# Interface mutations in a nanobody designed against ribosomal protein uL11

## The target and its site

The target is bacterial uL11, a protein of the large ribosomal subunit. Its site combines helical surfaces, an exposed strand and a loop, with charged side chains surrounding a hydrophobic patch.

Target sequence: MAKKVIKEVKLQIPAGKANPAPPVGPALGQAGVNIMGFCKEFNARTADQAGLIIPVVITVFEDRSFTFITKTPPAAVLLKKAAKVEKGSGEPNKTKVASVTRAQVQEIAETKMPDLNAANVESAMLMVEGTARSMGITIQD

Starting nanobody: QLQLVESGGGLVQAGGSMRLSCAASRNVANLRVGWHRQAPGKQRELVAKIFFFLITYADSVKGRFTISRDNTKNTVYLQMNSLKVEDTAVYYCAAVDKRTQEEYWGQGTQVTVSS

The two are predicted to dock like this:
Amino acid sequence: MAKKVIKEVKLQIPAGKANPAPPVGPALGQAGVNIMGFCKEFNARTADQAGLIIPVVITVFEDRSFTFITKTPPAAVLLKKAAKVEKGSGEPNKTKVASVTRAQVQEIAETKMPDLNAANVESAMLMVEGTARSMGITIQD
Amino acid sequence: QLQLVESGGGLVQAGGSMRLSCAASRNVANLRVGWHRQAPGKQRELVAKIFFFLITYADSVKGRFTISRDNTKNTVYLQMNSLKVEDTAVYYCAAVDKRTQEEYWGQGTQVTVSS
């Protein structure tokens, strides 16, 4: 028996750190969702991915219940983690300060394959490389 | 759809070292892969897990065990050093798809540490 879907809410949330503050609370409050219930479940499911930003798609039903799925972290997030570059490091606007290896690009591409519309790893790597260059991250090897 | 096969277990003297391997039937870079162990009469417990760059160890093995992965061989390793008798257990490889929560388990490999 399928419940009627009334809304889909798309967010990006730091793993393990969902809370009722904006943007989570307002987005879910407008949909009538139990905000604390979502935060607890999301945090439990993503606790072992600390340091990553997790895209989530939340399906809201007419009885105000919900389900959600998570997706692989954005390529930009994975690239920053691999290059050991953090926002707010005190070094503004350094576009060439960090680098990743081709092996790291391949690992990111492989991690993201379930969510990428690419036919093979080589094509996925080209997509990841494009993102790296747009961020000012250089590719060694 | 995913098969996991552990190897490398056996008998070792206390203080010794051993490396376990978990061979996957396909690439597992997008999965959380880990090692669990179950001693006789005890509950299964997490030993170590790896997901992307993120690694976690049980407190009882920190500094002695190292988890690593080789994606070109679809293999995850557990290097166990300074082994103790209490490390005796069946060690299981497990993988979890964090998007769907689907779990895959190997059949286990016996590690016996003698004094």
């Amino acid at each position: 028996m399928a419940k009627k879907v009334i809304k889909e809410v798309k967010l990006q949330i730091p793993a393990g750190k969902a809370n009722p503050a904006p943007p989570v609370g307002p987005a879910l409050g407008q949909a009538g969702v139990n905000i604390m219930g979502f935060c607890k479940e999301f945090n439990a499911r993503t606790a072992d991915q600390a340091g990553l930003i997790i895209p989530v798609v939340i399906t809201v039903f007419e009885d105000r219940s919900f389900t959600f799925i998570t997706k692989t972290p954005p390529a930009a997030v994975l690239l920053k983690k691999a290059a050991k570059v953090e926002k707010g490091s005190g070094e503004p606007n350094k576009t060439k300060v960090a680098s990743v290896t081709r092996a790291q690009v391949q690992e990111i591409a492989e991690t993201k394959m379930p969510d990428l519309n690419a036919a093979n790893v080589e094509s996925a790597m080209l997509m990841v490389e494009g993102t790296a260059r747009s961020m000012g991250i250089t590719i060694q090897d | 759809q995913l098969q996991l096969v552990e190897s490398g277990g056996g008998l070792v003297q206390a203080g010794g070292s051993m490396r376990l391997s978990c061979a996957a039937s396909r690439n597992v870079a997008n999965l959380r892969v880990g090692w669990h162990r179950q001693a006789p009469g005890k509950q299964r417990e997490l030993v170590a897990k790896i997901f992307f760059f993120l690694i976690t160890y049980a407190d009882s093995v920190k500094g002695r065990f190292t988890i690593s992965r080789d994606n070109t061989k679809n293999t995850v390793y557990l290097q166990m050093n300074s082994l103790k008798v209490e490390d005796t257990a069946v060690y299981y490889c497990a993988a979890v798809d964090k998007r769907t929560q689907e779990e895959y388990w190997g059949q286990g490999t016996q590690v016996t540490v003698s004094s």

Numbering is sequential along each chain and follows no antibody scheme. All structures and effects on binding are computed rather than measured.

Initially, binder CDR1 lies against target Glu110, Thr111 and Pro114, CDR2 covers the patch around target Leu78, Ala82 and Ile108, and CDR3 meets target Arg45 and the strand at Thr70. Binder Arg32, Lys49 and Lys98 form salt bridges with target Asp48. Each mutant is made from and compared with the reference, the best design so far.

## CDR1, CDR2 and neighbouring contacts

If p.Phe52Leu, p.Phe53Ile and p.Glu103Thr are made in the starting binder, predicted binding goes down. Binder Phe52 originally packs against target Leu78, Ile108 and Thr111, and Phe53 against target Lys81 and Ala82, while Glu103 has no steady partner. Smaller side chains may cover this patch less well, but the mutant cannot be placed reliably.

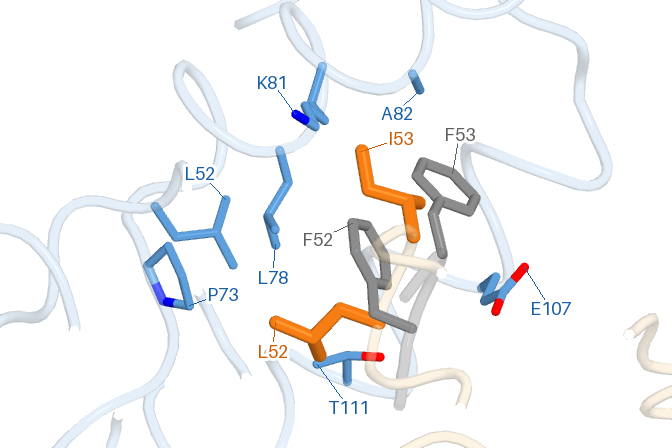
Mutations p.Phe52Leu and p.Phe53Ile are shown with old side chains in gray, new ones in orange and target residues, including Leu78, Lys81 and Ala82, in blue. Only one of the repeated predictions is pictured each time, with dashes for its possible hydrogen bonds; a bond that most other predictions lack is treated as absent in the text.

What p.Ala29Glu does to predicted binding is weaken it. Binder Ala29 rests against target Glu110 and makes a backbone hydrogen bond to Thr111. The new arrangement is uncertain, although a carboxylate near target Glu107 and Glu110 would plausibly be repelled.

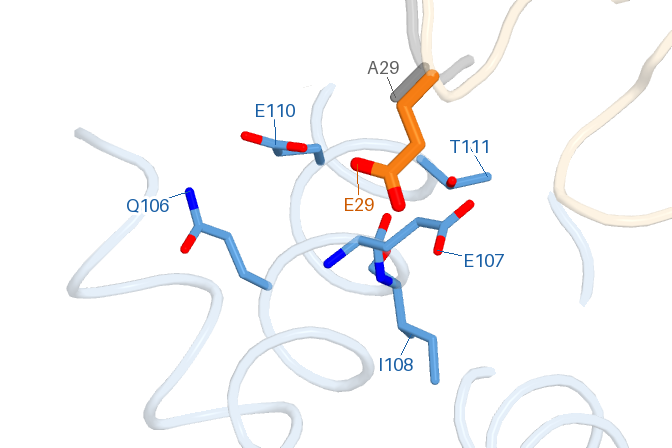
Mutation p.Ala29Glu is overlaid on the reference pose near target Glu107, Glu110 and Thr111.

The combination of p.Leu54Phe, p.Val96Met and p.Gln101Gly registers a rise in predicted affinity. Binder Phe54 keeps leucine's contacts with target Gln49 and Leu52 and also reaches Lys81. Binder Met96 gains packing against target Arg45, which position 101 largely releases. Binder Arg99 and Thr100 gain backbone hydrogen bonds to target Thr70 and Arg45, respectively, while binder Lys49 loses its salt bridge. Broader packing and a better seated CDR3 may both contribute. This mutant becomes the reference.

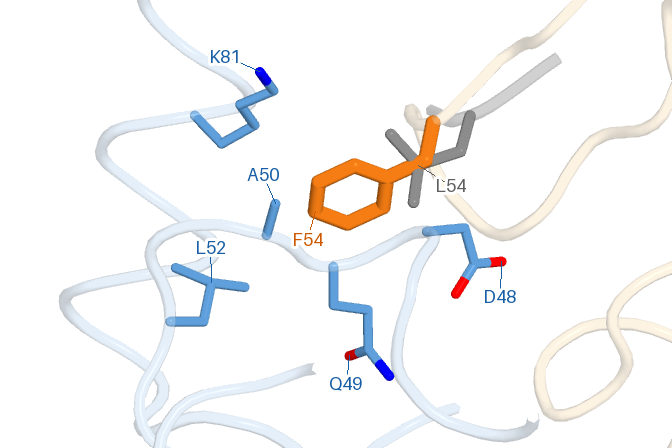
Mutation p.Leu54Phe is shown with target Gln49, Leu52 and Lys81.

The mutant carrying p.Phe53Leu and p.Phe54Arg is classified as affinity-reducing in the prediction. Binder Leu53 still touches target Lys81 and Ala82. Arg54 exchanges aromatic packing for hydrogen bonds to the backbone of target Asp48 and Ala50, and its positive charge lies close to target Lys81, probably at a cost.

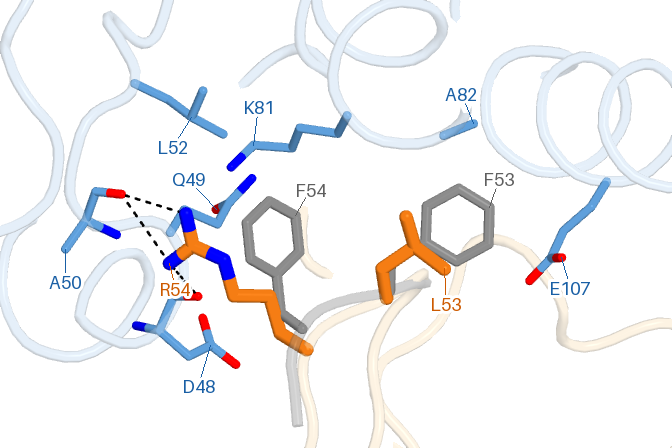
Mutations p.Phe54Arg and p.Phe53Leu are shown with target Asp48, Ala50, Lys81 and Ala82.

## The strand, the acidic loop and the adjoining helices

If p.Lys98Leu and p.Arg99Gln are introduced, predicted binding falls sharply. In the reference, binder Lys98 pairs with target Asp48, and both Lys98 and Arg99 hydrogen-bond to target Arg45 and Thr70. The mutant has no dependable pose, but removing two positive charges plausibly spoils the electrostatic match.

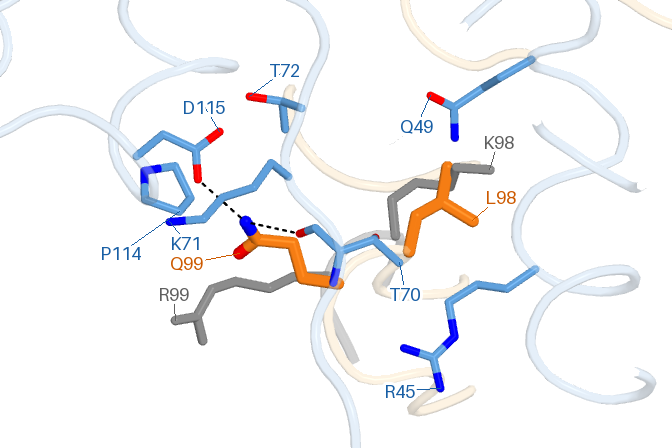
Mutations p.Arg99Gln and p.Lys98Leu are shown with target Arg45, Thr70 and Asp115.

The effect of p.Ala29Thr with p.Thr100Glu is to weaken modelled binding greatly. Binder Ala29 and Thr100 make backbone hydrogen bonds to target Thr111 and Arg45, respectively. Added branching or charge might disturb these close approaches, though the mutant's geometry is too uncertain to tell.

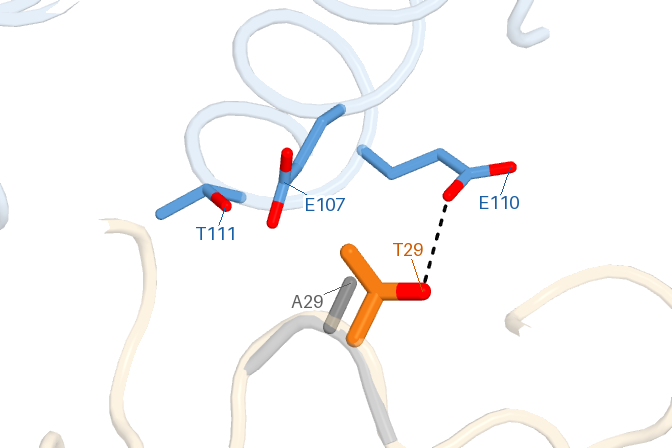
Mutation p.Ala29Thr is shown with target Glu107, Glu110 and Thr111.

The pair p.Arg32Lys and p.Phe53Asp registers a large drop in predicted affinity. Lysine retains the charge with which binder Arg32 engages target Asp48, whereas aspartate puts a charge where a ring packs against target Lys81 and Ala82. The latter looks more disruptive, but no reliable complex confirms this.

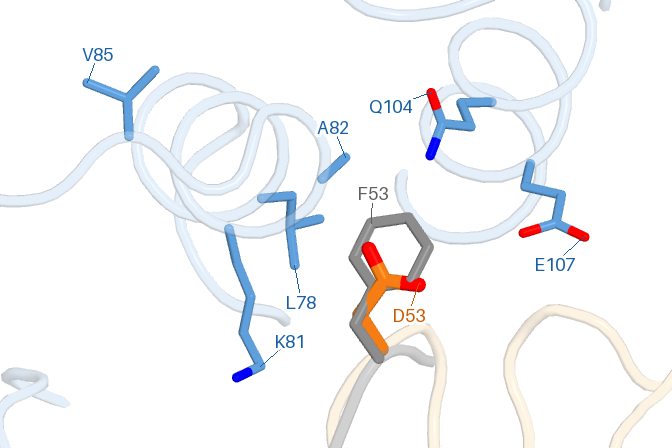
Mutation p.Phe53Asp is shown with target Leu78, Lys81, Ala82 and Glu107.

Together, p.Phe53Met and p.Arg99Phe seem to diminish predicted affinity severely. They replace the binder's ring beside target Ala82 and its arginine along target Ile69 and Thr70. Two parts of the interface change at once, and the new contacts cannot be established.

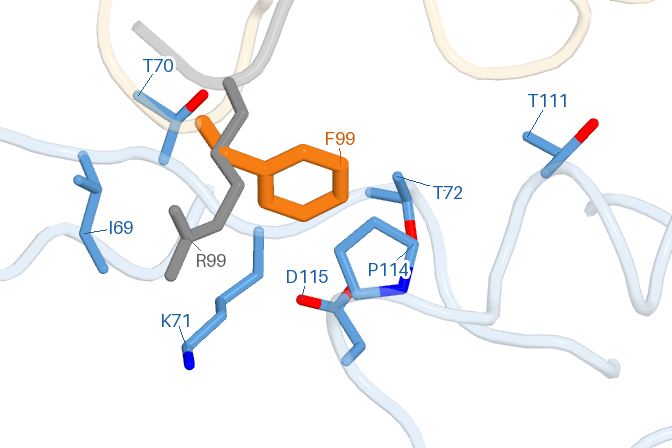
Mutation p.Arg99Phe is shown with target Ile69, Thr70 and Asp115.

The mutations p.Arg32Ala, p.Phe52Leu and p.Met96Glu seem to leave predicted affinity about the same. Binder Ala32 cannot form a salt bridge with target Asp48, but binder Lys49 now does, possibly compensating. Position 52 shifts from target Leu78, Glu107 and Ile108 to Thr111, and Glu96 only grazes target Arg45. The reference is retained.

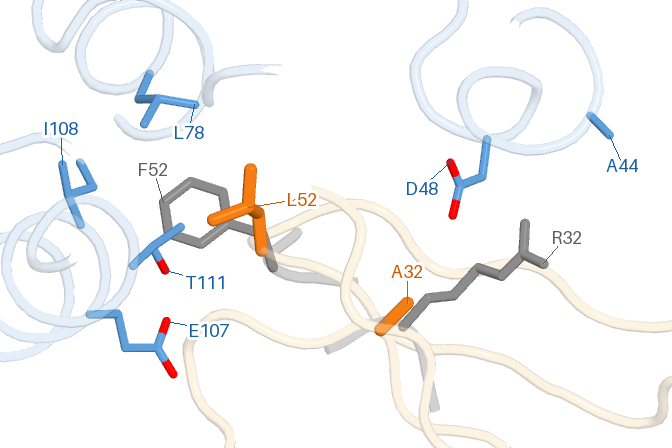
Mutations p.Phe52Leu and p.Arg32Ala are shown with target Asp48, Leu78 and Thr111.

## The hydrophobic patch and its flanks

The mutant with p.Leu31Tyr and p.Phe52Leu is predicted to be affinity-enhancing. Binder Leu52 keeps the contacts with target Leu78, Glu107 and Ile108 and adds Thr111, while binder Phe53 trades target Lys81 for Ile108. Leucine may let the neighbouring ring settle into the patch. Binder position 31 has no steady contact before or after, but could act indirectly. Both mutations enter the reference.

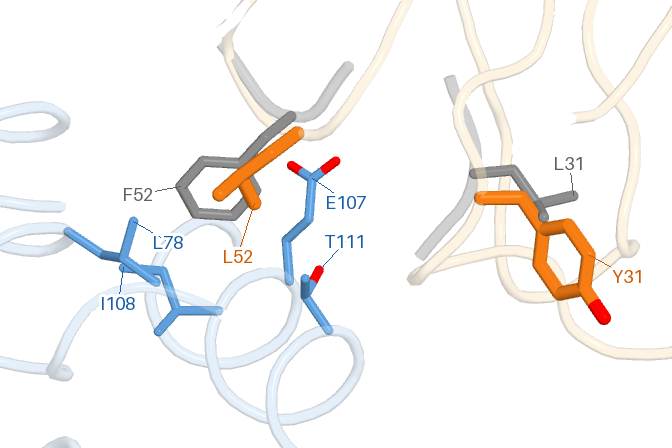
Mutations p.Phe52Leu and p.Leu31Tyr are shown with target Leu78, Glu107, Ile108 and Thr111.

If p.Asn30Ser, p.Phe53Leu and p.Gly101Ala are made, computed binding drops steeply. Binder Ser30 gains packing against target Thr111 and Pro114, and Ala101 against target Arg45, which binder Met96 no longer contacts. Binder Leu53 touches target Lys81 and Ala82 but misses Gln104 and Ile108, and binder Phe51 loses target Thr111. The new contacts apparently fail to offset those lost.

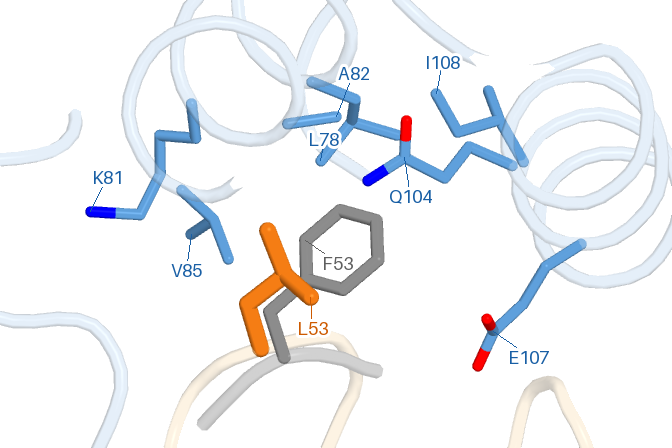
Mutation p.Phe53Leu is shown with target Lys81, Ala82, Gln104 and Ile108.

What p.Arg99Phe alone does to predicted binding is weaken it. The phenylalanine preserves the backbone hydrogen bonds and the packing against target Ile69 and Pro114. It loses the salt bridge that this reference makes with target Asp115, suggesting that the charge matters.

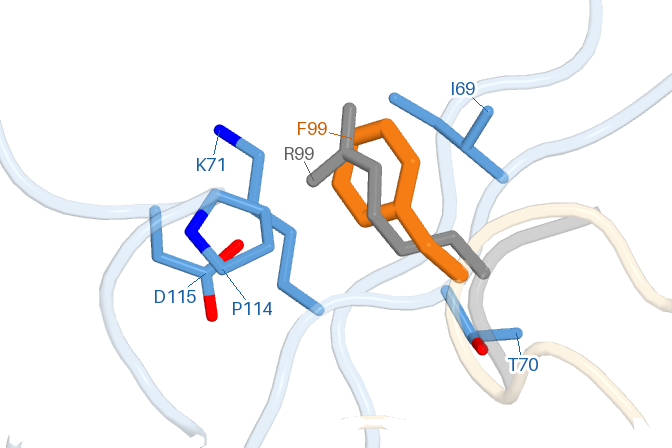
Mutation p.Arg99Phe is shown with target Ile69, Pro114 and Asp115.

The set p.Asn27Pro, p.Arg32Tyr and p.Arg99Tyr registers a large fall in predicted affinity. It removes the arginines that pair with target Asp48 and Asp115, and proline may constrain CDR1 where binder Asn27 brushes target Glu110. Without a trustworthy pose, these explanations remain tentative.

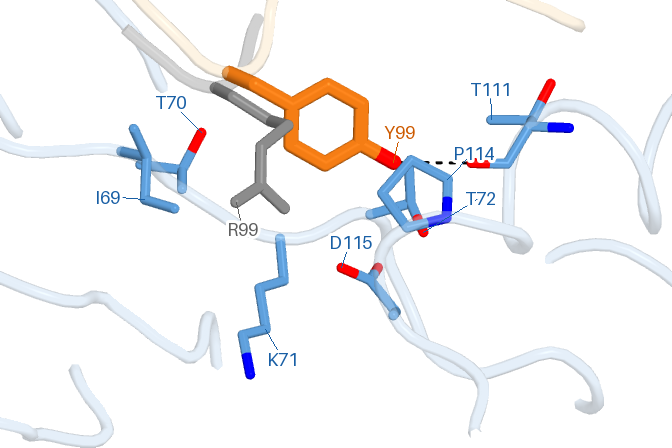
Mutation p.Arg99Tyr is shown with target Ile69, Thr70 and Asp115.

On its own, p.Phe53Ile seems to diminish predicted affinity. Binder Phe53 lies against target Ala82, Gln104 and Ile108, whereas isoleucine contacts only Lys81. Hydrophobicity alone appears insufficient without the ring's reach and flat shape.

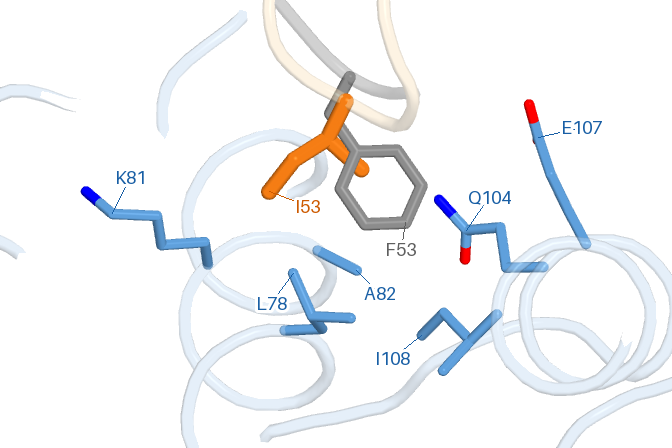
Mutation p.Phe53Ile is shown with target Lys81, Ala82, Gln104 and Ile108.

The mutant combining p.Phe51His, p.Phe54Val and p.Gly101Glu is predicted to be strongly affinity-reducing. In the reference, binder Phe51 covers target Gln49 and Thr111, Phe54 spans target Gln49, Leu52 and Lys81, and Gly101 skims target Arg45. Lost nonpolar surface or crowding could be responsible, but the mutant's placement is unresolved.

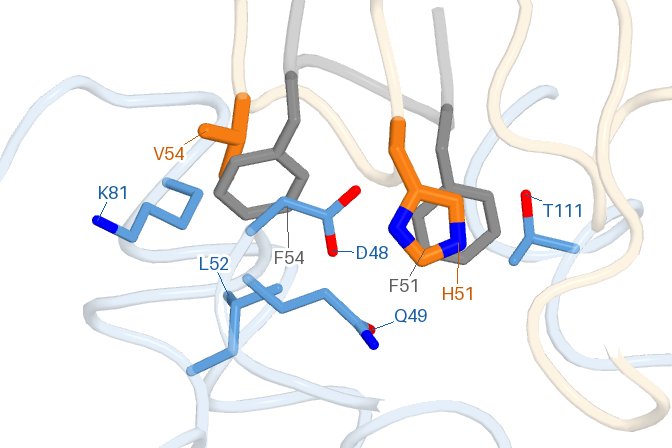
Mutations p.Phe54Val and p.Phe51His are shown with target Gln49, Leu52, Lys81 and Thr111.

If p.Asn30Gly is made, predicted binding goes up. Binder Asn30 only brushes target Thr111 and Pro114, and glycine keeps a marginal contact with Thr111. The contacts do not explain the gain, although glycine may ease the loop's conformation. This mutant becomes the reference.

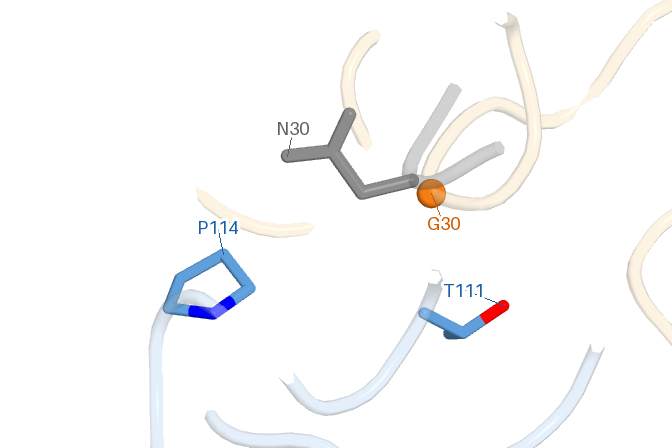
Mutation p.Asn30Gly is shown with target Thr111 and Pro114.

The effect of p.Leu52Phe with p.Phe54Ala is to weaken predicted binding greatly. Binder Ala54 gives up the packing against target Gln49, Leu52 and Lys81. The restored binder Phe52 contacts target Ile108 in place of Thr111, while binder Phe53 loses Ile108, suggesting competition between the rings. A new hydrogen bond from binder Asn71 to target Glu107 apparently cannot compensate.

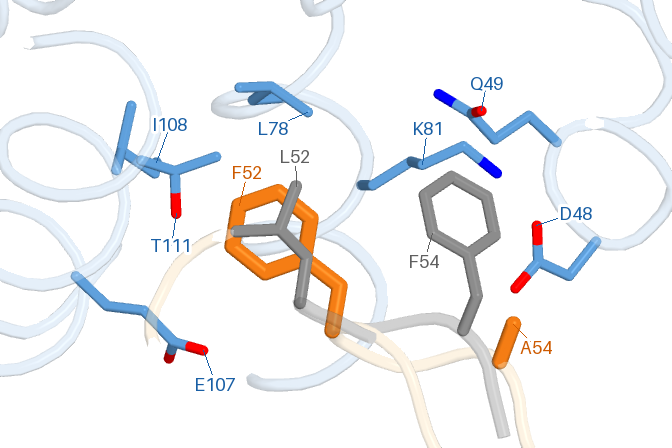
Mutations p.Leu52Phe and p.Phe54Ala are shown with target Gln49, Leu78, Lys81 and Ile108.

## The interface as a whole

The best design carries p.Asn30Gly, p.Leu31Tyr, p.Phe52Leu, p.Leu54Phe, p.Val96Met and p.Gln101Gly. Its predicted binding is far better than that of the starting nanobody, and its interface is modelled with moderate confidence.

Final nanobody: QLQLVESGGGLVQAGGSMRLSCAASRNVAGYRVGWHRQAPGKQRELVAKIFLFFITYADSVKGRFTISRDNTKNTVYLQMNSLKVEDTAVYYCAAMDKRTGEEYWGQGTQVTVSS

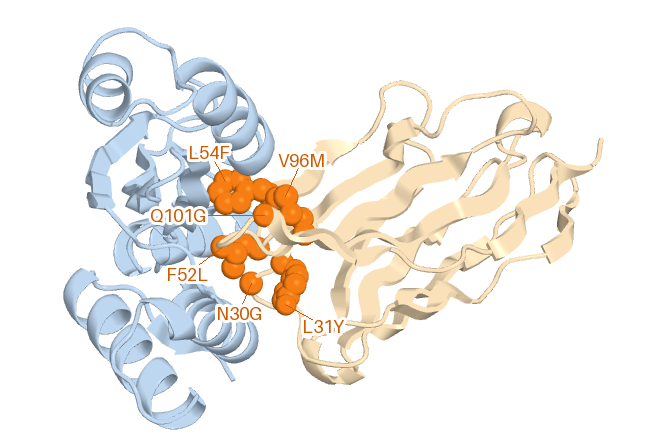
The final complex is shown with the target in pale blue, the binder in pale orange and side chains that differ from the start as orange spheres.

The predictions favor a hydrophobic CDR2, with Phe53 against target Ala82, Gln104 and Ile108, Phe51 and Phe54 around target Gln49, and the smaller Leu52 against target Leu78. Among these binder positions, only 53 is tested in isolation.

Around that core, they favor positive side chains facing the target's acids: binder Lys98 and Arg32 (or possibly Lys49) at target Asp48, Arg99 at target Asp115, and the unvaried Arg69 at target Glu107. The preferred CDR3 makes backbone hydrogen bonds to target Arg45 and Thr70 and lays Met96 against Arg45. Small residues appear to suit binder positions 29, 30 and 101.

The predictions argue against acidic side chains at binder positions 29 and 53, positive charge beside target Lys81, replacing the rings at binder positions 53 and 54, and removing the positive charges of CDR3.